# A nanobody against a bacterial cytotoxin, mutation by mutation

## What is the target, and how does the starting design sit on it?

The target is a cytotoxin from Desulfitobacteriaceae; the sequence shown may be only one domain of it. The binder is a nanobody of 116 residues. Both chains are numbered sequentially from their first residue.

Target sequence: MTLKIYNRSKRFDRNFKKLPQGIKDAFYNQFKKFHTSHPTMHPSLRVKGVQGKKGIYEMTVTMDVRATFEYIEDGVLFRNIGSHDETIKNA

Starting nanobody: EVQLVESGGGLVQAGGSLRLFCAASGFTISGLNMAWLRQAPGKRREWVALIFANGGTLYADSVKDRFTISRDNAKNTVSLQMNSLKPEDTAIYFCARFEALRFDLWGQGTQVTVSS

Computed backbone of the complex, before any changes:
Amino acid sequence: MTLKIYNRSKRFDRNFKKLPQGIKDAFYNQFKKFHTSHPTMHPSLRVKGVQGKKGIYEMTVTMDVRATFEYIEDGVLFRNIGSHDETIKNA
Amino acid sequence: EVQLVESGGGLVQAGGSLRLFCAASGFTISGLNMAWLRQAPGKRREWVALIFANGGTLYADSVKDRFTISRDNAKNTVSLQMNSLKPEDTAIYFCARFEALRFDLWGQGTQVTVSS
Repeated sequence: MTLKIYNRSKRFDRNFKKLPQGIKDAFYNQFKKFHTSHPTMHPSLRVKGVQGKKGIYEMTVTMDVRATFEYIEDGVLFRNIGSHDETIKNA
Repeated sequence: EVQLVESGGGLVQAGGSLRLFCAASGFTISGLNMAWLRQAPGKRREWVALIFANGGTLYADSVKDRFTISRDNAKNTVSLQMNSLKPEDTAIYFCARFEALRFDLWGQGTQVTVSS
């Protein structure tokens, strides 16, 4: 129930580094909601499963930016972040 | 060289309080995300408090409402006020900086021991 671990894939790290600072800040604001509202999930996160990828979920960072994740023991692995289409294609 | 140095640890009775300090040198913390983590014996290092560049904070559920993280950008320091301490808070506490929730620099740690 309580999330303790937040791991990141190499792809997430590479793509996060390239983001403008304003988008990085938006991710941190959404991450705060992610942690504090789990498991019900704040509506602004718009958490849903990625079609065709069992166990992979997406969340909204901004109107144009998404992040994907999967559950791991006691936490979450963030898999990708970036533009909607690219992030979902390479979820 | 860049480094983080923790201080303020020690032995305290359950229910007591302690304040940890973290001094950064070789770089400026202004504009950076900072954190406190801890590692209890036989346990994995875990985050307990995050403070973002914009001043926003986030706490692990186990320490929420008992611990307060703060930053002083002018002094280049981060601190952790720990109240209502419990034996399960016994750990080595590390100050760290992070980006993308990846902790890429931390110090040697300061021991906090809470006796019952």

Everything said here about structure or binding is presumably a reasonable guess from a structure prediction model; none of it is measured.

In the starting model, the nanobody's CDR2 and CDR3 lie against target helices rich in aromatic and basic residues. Binder Phe52 packs on target Tyr28, and binder Leu58 on Phe31, Lys32 and His35. Binder Asn33, in CDR1, hydrogen-bonds to Tyr28. In CDR3, Leu101 sits among Phe27, Phe31 and Phe78, while Arg102 forms a salt bridge with Asp13 despite lying close to the like-charged Arg8. Framework residue Trp47 reaches Tyr6, His35 and the backbone of Lys4.

Each mutant below is compared with the incumbent, meaning the best design so far. At first, that is the starting design.

## p.Leu58Ile

Is p.Leu58Ile, in CDR2, likely to make the binder stickier toward the target?

Prediction: No, likely less sticky. The incumbent stays. Leu58 packs on target Phe31, Lys32 and His35, but the model finds no dependable placement for the mutant. Isoleucine is just as greasy, so the difference probably lies in its shape, which branches closer to the backbone.

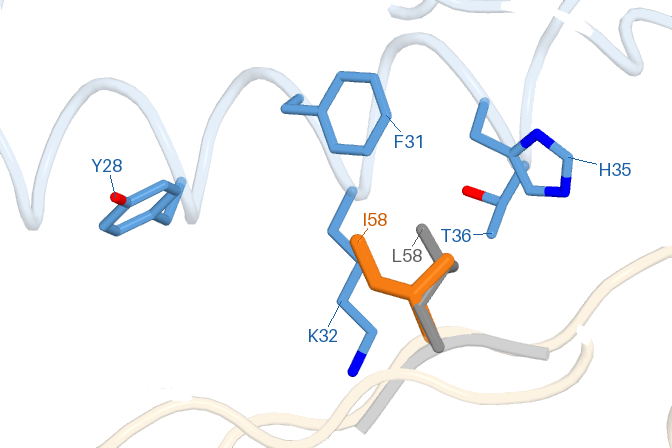
Close-up of p.Leu58Ile, with the old side chain gray, the new one orange and target residues Tyr28, Phe31, Lys32, His35 and Thr36 blue. Dashes in these pictures mark polar contacts in a single prediction; the text goes by what most predictions agree on, which may be fewer bonds.

## p.Gly56Ser

Would the p.Gly56Ser mutant, changed in CDR2, be preferred over the incumbent for engaging the target?

Prediction: Yes, it binds better, and it becomes the new incumbent. Gly56 has no side chain and no steady contact with the target. Ser56 hydrogen-bonds to target Lys32, a polar contact that probably outweighs the packing of binder Trp47 on Tyr6, which disappears from the model.

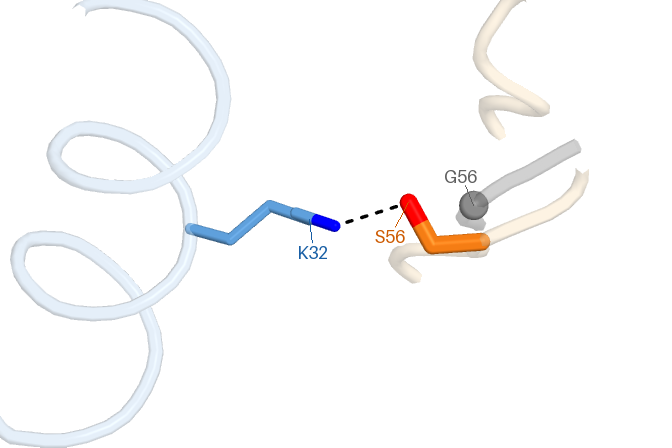
Close-up of p.Gly56Ser, with target residue Lys32.

## p.Gly31Asn

Is the p.Gly31Asn mutant, changed in CDR1, worse at binding the target than the incumbent?

Prediction: No, it is about equivalent, so the incumbent stays. Neither Gly31 nor Asn31 makes a steady contact with the target, which fits a neutral result. Trp47 regains its packing on Tyr6 in this model, with no visible benefit to the ranking.

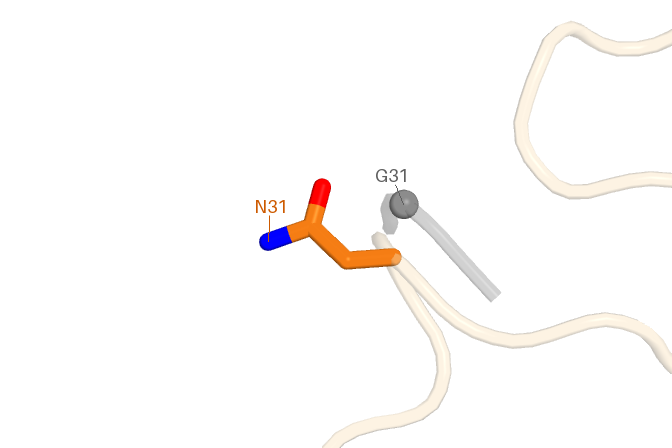
Close-up of p.Gly31Asn, where no target residue is close enough to be drawn.

## p.Arg102Gln

Following p.Arg102Gln, in CDR3, how does the binder compare with the incumbent in its binding to the target?

Prediction: It binds far worse, and the incumbent stays. Arg102 packs on target Arg8 even though the two charges repel. Glutamine removes that repulsion, yet the mutant has no reliable modelled placement. One likely cost is the positive charge itself, which can attract nearby Asp13, its salt-bridge partner in the starting model.

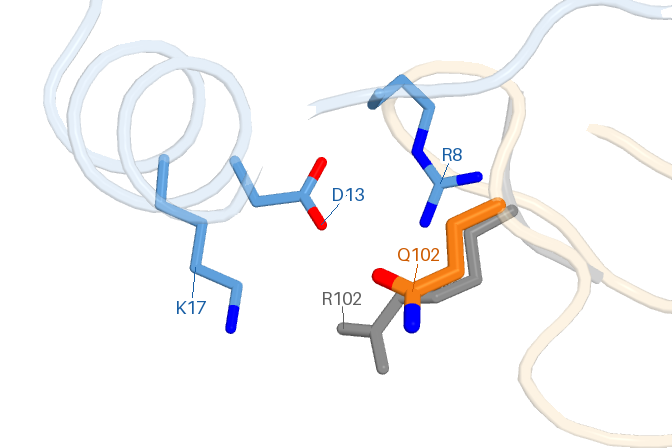
Close-up of p.Arg102Gln, with target residues Arg8, Asp13 and Lys17.

## p.Asn54Asp

Judge the p.Asn54Asp mutant, changed in CDR2: does binding to the target drop?

Prediction: No, it climbs. The mutant becomes the incumbent, carrying both p.Gly56Ser and p.Asn54Asp. Asn54 only grazes target Asn29, and Asp54 makes a similarly light contact with Lys32. A negative charge near that lysine is plausibly helpful. Elsewhere, Trp47 packs on Tyr6 again, and the backbone of binder Tyr59 gains a hydrogen bond to His35.

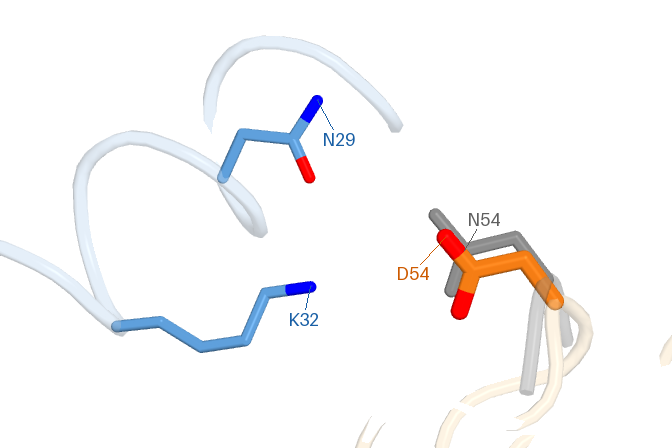
Close-up of p.Asn54Asp, with target residues Asn29 and Lys32.

## p.Leu101Ala

Does p.Leu101Ala, in CDR3, push the affinity of the binder up or down?

Prediction: Neither direction, it seems; the incumbent stays. Leu101 packs on target Phe27, Phe31 and Phe78, and its backbone hydrogen-bonds to Arg8. The smaller Ala101 loses Phe31, and its backbone pairs with that of Asn7 instead.

The rest of the interface shifts too. Binder Arg44 gains a salt bridge with Glu73, and Glu46 packs on Lys4. Trp47 now bonds to the backbone of Leu3 rather than Lys4, while Asn33 loses its bond to Tyr28 and Asp61 its packing on Thr2. These gains and losses may roughly cancel.

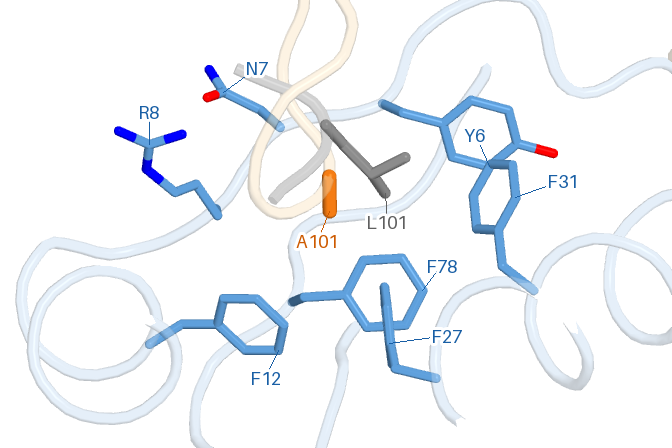
Close-up of p.Leu101Ala, with target residues Tyr6, Asn7, Arg8, Phe12, Phe27, Phe31 and Phe78.

## p.Asn33Gly

Is p.Asn33Gly, in CDR1, likely to make the binder stickier toward the target?

Prediction: No, likely far less sticky, and the incumbent stays. Asn33 hydrogen-bonds to target Tyr28. Glycine has no side chain to replace it and makes no steady contact, so the lost polar group probably contributes to the fall.

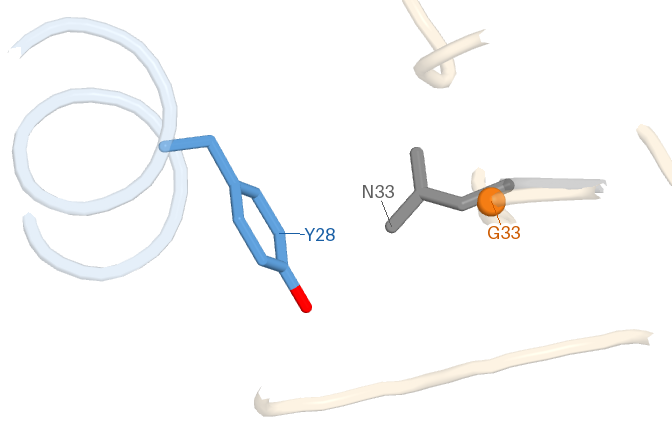
Close-up of p.Asn33Gly, with target residue Tyr28.

## p.Leu101Lys

Would the p.Leu101Lys mutant, changed in CDR3, be preferred over the incumbent for engaging the target?

Prediction: No, the incumbent binds far better and stays. Leu101 rests among three target phenylalanines, Phe27, Phe31 and Phe78. The model cannot place the mutant with confidence. A charged lysine is probably a poor match for such greasy surroundings.

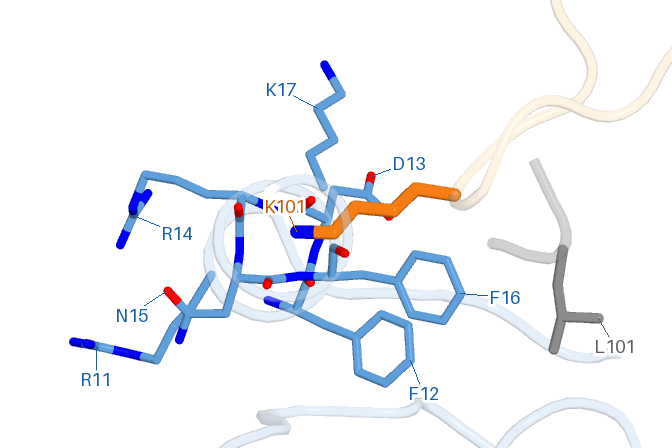
Close-up of p.Leu101Lys, with the mutant laid onto the earlier design's pose and target residues Arg11, Phe12, Asp13, Arg14, Asn15, Phe16 and Lys17.

## p.Thr57Ile

Is the p.Thr57Ile mutant, changed in CDR2, worse at binding the target than the incumbent?

Prediction: Yes, it is worse, so the incumbent stays. Thr57 makes only a light contact with target Lys32, and Ile57 makes no steady one. Ser56 now packs on Lys32, but the Tyr59 backbone loses its hydrogen bond to His35. That loss may explain part of the decline.

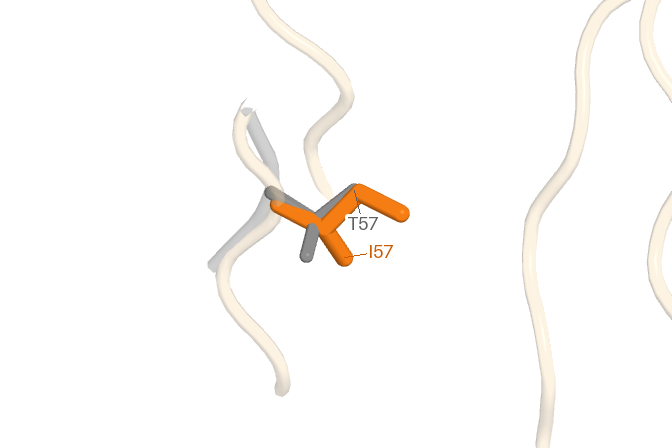
Close-up of p.Thr57Ile, where no target residue is close enough to be drawn.

## p.Asn33Asp

Following p.Asn33Asp, in CDR1, how does the binder compare with the incumbent in its binding to the target?

Prediction: It binds far worse, and the incumbent stays. Aspartate is nearly the same size as asparagine but negatively charged. The hydrogen bond from Asn33 to target Tyr28 has no trustworthy counterpart in the mutant model. The added charge may be the problem, though the contacts do not show why.

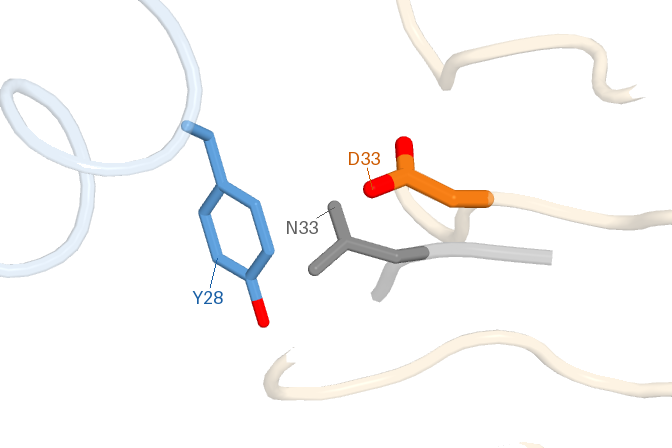
Close-up of p.Asn33Asp, with target residue Tyr28.

## p.Arg102Met

Judge the p.Arg102Met mutant, changed in CDR3: does binding to the target drop?

Prediction: Yes, it drops, and the incumbent stays. Met102 still packs on target Arg8, as Arg102 does, and no longer repels it. Packing alone therefore seems insufficient, which again suggests that the positive charge matters here.

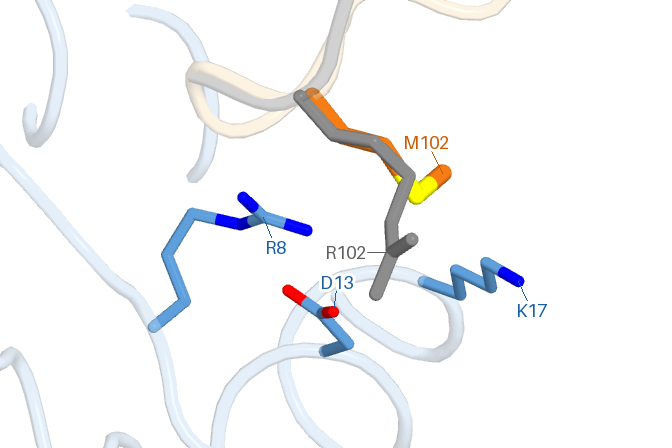
Close-up of p.Arg102Met, with target residues Arg8, Asp13 and Lys17.

## p.Phe52Leu

Does p.Phe52Leu, in CDR2, push the affinity of the binder up or down?

Prediction: Down, and by a large margin; the incumbent stays. Phe52 packs on target Tyr28 and Lys32, whereas the mutant has no settled placement. Leucine is greasy but lacks the flat aromatic ring, which is probably what suits these two neighbors.

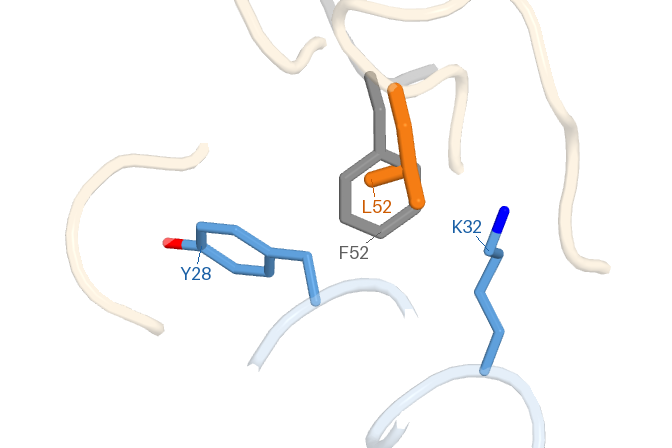
Close-up of p.Phe52Leu, with target residues Tyr28 and Lys32.

## p.Asp54Gly

Is p.Asp54Gly, in CDR2, likely to make the binder stickier toward the target?

Prediction: No, likely far less sticky, and the incumbent stays. Glycine removes the negative charge that lies near target Lys32. The backbone hydrogen bond from Tyr59 to His35 goes as well. Losing the charge probably hurts, although Asp54's light contact hardly accounts for so large a fall.

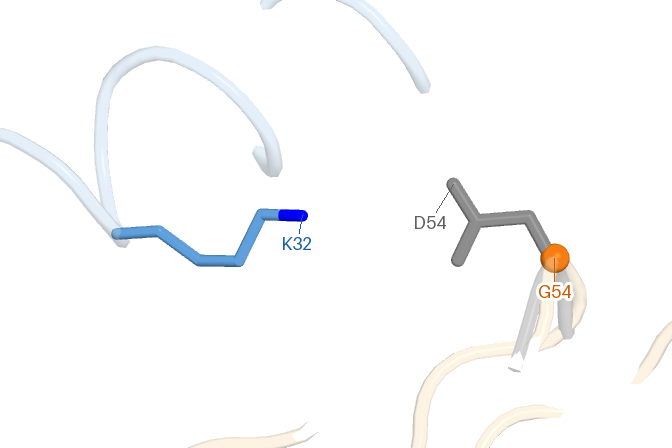
Close-up of p.Asp54Gly, with target residue Lys32.

## p.Arg102Trp

Would the p.Arg102Trp mutant, changed in CDR3, be preferred over the incumbent for engaging the target?

Prediction: No, the incumbent binds better and stays. Trp102 keeps the packing on target Arg8 and offers a large aromatic surface. Like methionine, it lacks arginine's positive charge, so extra bulk does not appear to compensate.

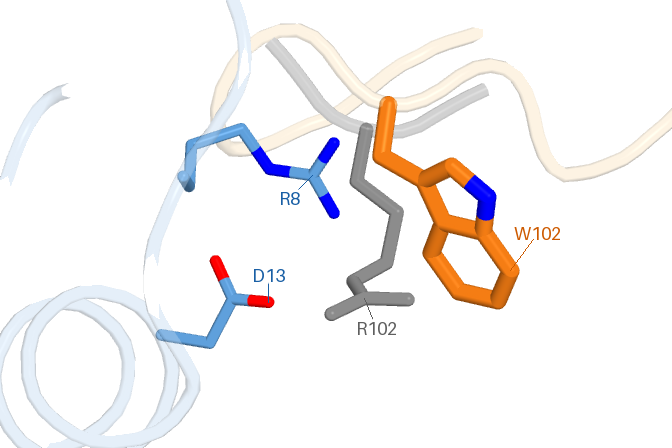
Close-up of p.Arg102Trp, with target residues Arg8 and Asp13.

## p.Phe52Met

Is the p.Phe52Met mutant, changed in CDR2, worse at binding the target than the incumbent?

Prediction: Yes, it is far worse, and the incumbent stays. Methionine is long, flexible and greasy, but not aromatic. The packing of Phe52 on target Tyr28 and Lys32 is not confidently replaced, which fits a need for the ring.

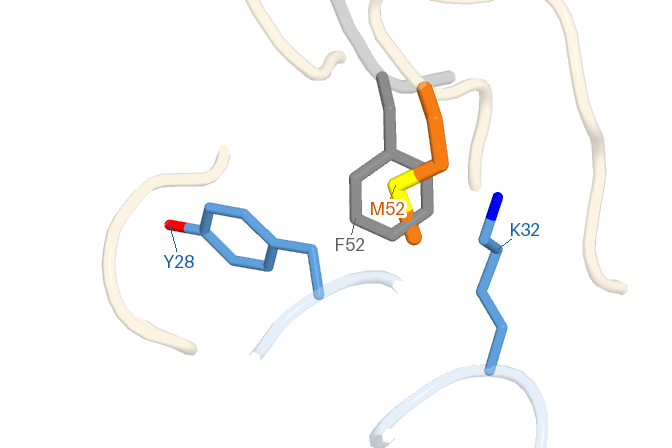
Close-up of p.Phe52Met, with target residues Tyr28 and Lys32.

## p.Asn33Leu

Following p.Asn33Leu, in CDR1, how does the binder compare with the incumbent in its binding to the target?

Prediction: It binds far worse, and the incumbent stays. Leucine is close to asparagine in size but cannot hydrogen-bond to target Tyr28 through its side chain. The model gives no firm placement, and the missing polar group is a likely reason.

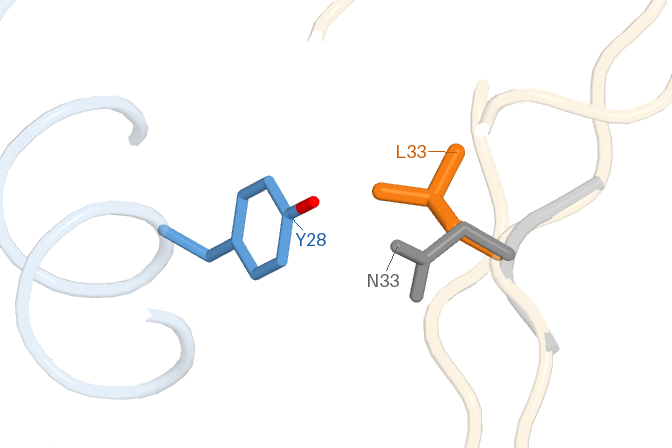
Close-up of p.Asn33Leu, with the mutant laid onto the earlier design's pose and target residue Tyr28.

## p.Phe52Val

Judge the p.Phe52Val mutant, changed in CDR2: does binding to the target drop?

Prediction: Yes, it drops sharply, and the incumbent stays. Valine is both smaller than phenylalanine and non-aromatic, so it probably cannot cover target Tyr28 and Lys32 as Phe52 does. The mutant's own contacts remain uncertain.

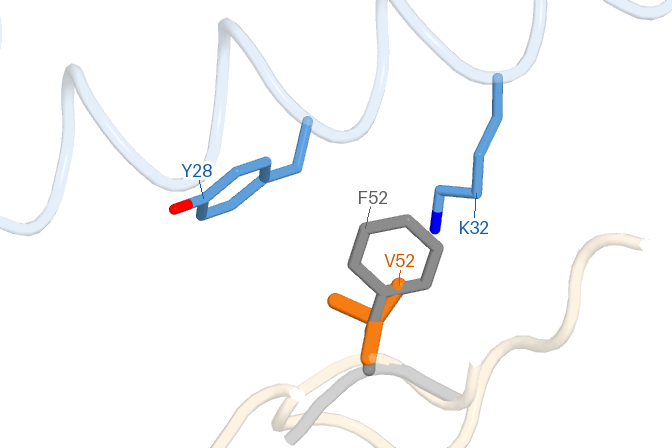
Close-up of p.Phe52Val, with the mutant laid onto the earlier design's pose and target residues Tyr28 and Lys32.

## p.Leu58Phe

Does p.Leu58Phe, in CDR2, push the affinity of the binder up or down?

Prediction: Down, and far down; the incumbent stays. Leu58 packs on target Phe31, Lys32 and His35. Phenylalanine is greasy too, but bulkier, and may not fit the space leucine fills. The model offers no dependable pose to confirm this.

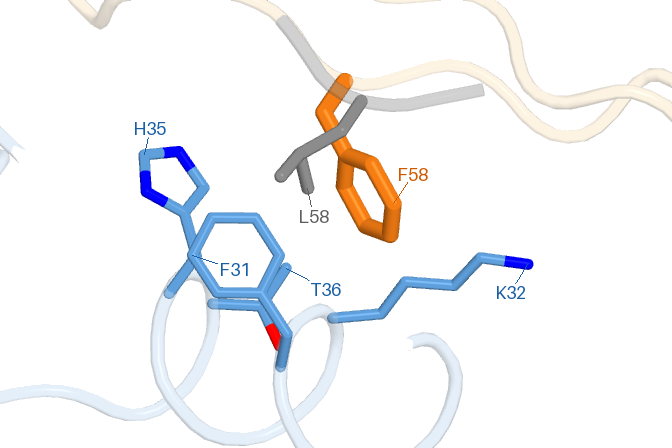
Close-up of p.Leu58Phe, with target residues Phe31, Lys32, His35 and Thr36.

## p.Leu50Glu

Is p.Leu50Glu, in CDR2, likely to make the binder stickier toward the target?

Prediction: No, likely far less sticky, and the incumbent stays. Leu50 only skims target Phe31, and the mutant has no reliable placement. Putting a negative charge beside a greasy aromatic ring is probably unfavorable.

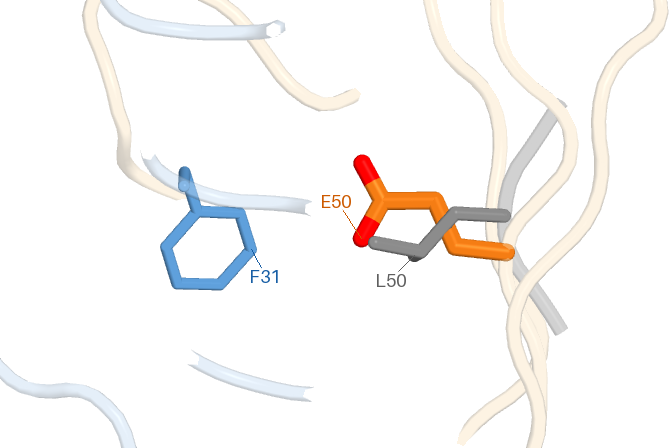
Close-up of p.Leu50Glu, with target residue Phe31.

## Which design finishes as the incumbent?

It is the starting design plus p.Gly56Ser and p.Asn54Asp. The pair is predicted to bind far better than the start, with moderate confidence in the modelled interface.

Final nanobody: EVQLVESGGGLVQAGGSLRLFCAASGFTISGLNMAWLRQAPGKRREWVALIFADGSTLYADSVKDRFTISRDNAKNTVSLQMNSLKPEDTAIYFCARFEALRFDLWGQGTQVTVSS

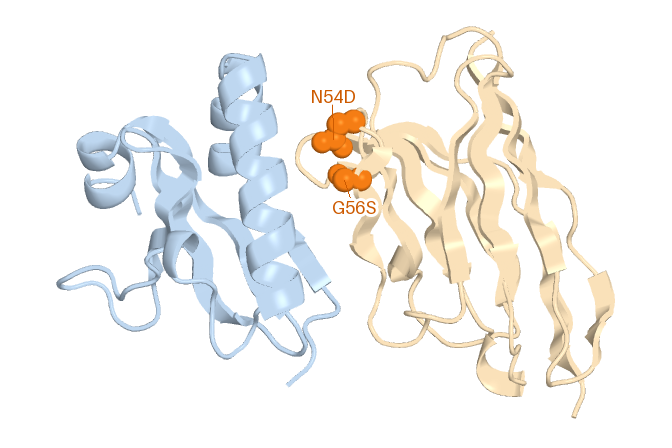
The whole final complex, with the target pale blue, the binder pale orange and the side chains that differ from the start shown as orange spheres.

## What does this target want from a binder?

The predictions favor an aromatic side chain at binder position 52, facing target Tyr28 and Lys32: leucine, methionine and valine all fall far short of phenylalanine. At 58, leucine is favored over both isoleucine and phenylalanine, so shape seems to matter as well as greasiness.

Near Lys32, small polar or negative groups do well, with serine at 56 and aspartate at 54 each giving a predicted gain. Isoleucine at 57 is best avoided.

Position 33 favors asparagine over glycine, aspartate and leucine. Its bond to Tyr28 is not the whole story, since p.Leu101Ala loses that bond without a predicted penalty, amid other shifts. Position 102 favors arginine, probably for its positive charge, over glutamine, methionine and tryptophan.

Position 101 accepts leucine or alanine but not lysine, and glutamate at 50 is equally unwelcome. The predictions thus advise against placing charges beside the target's phenylalanines.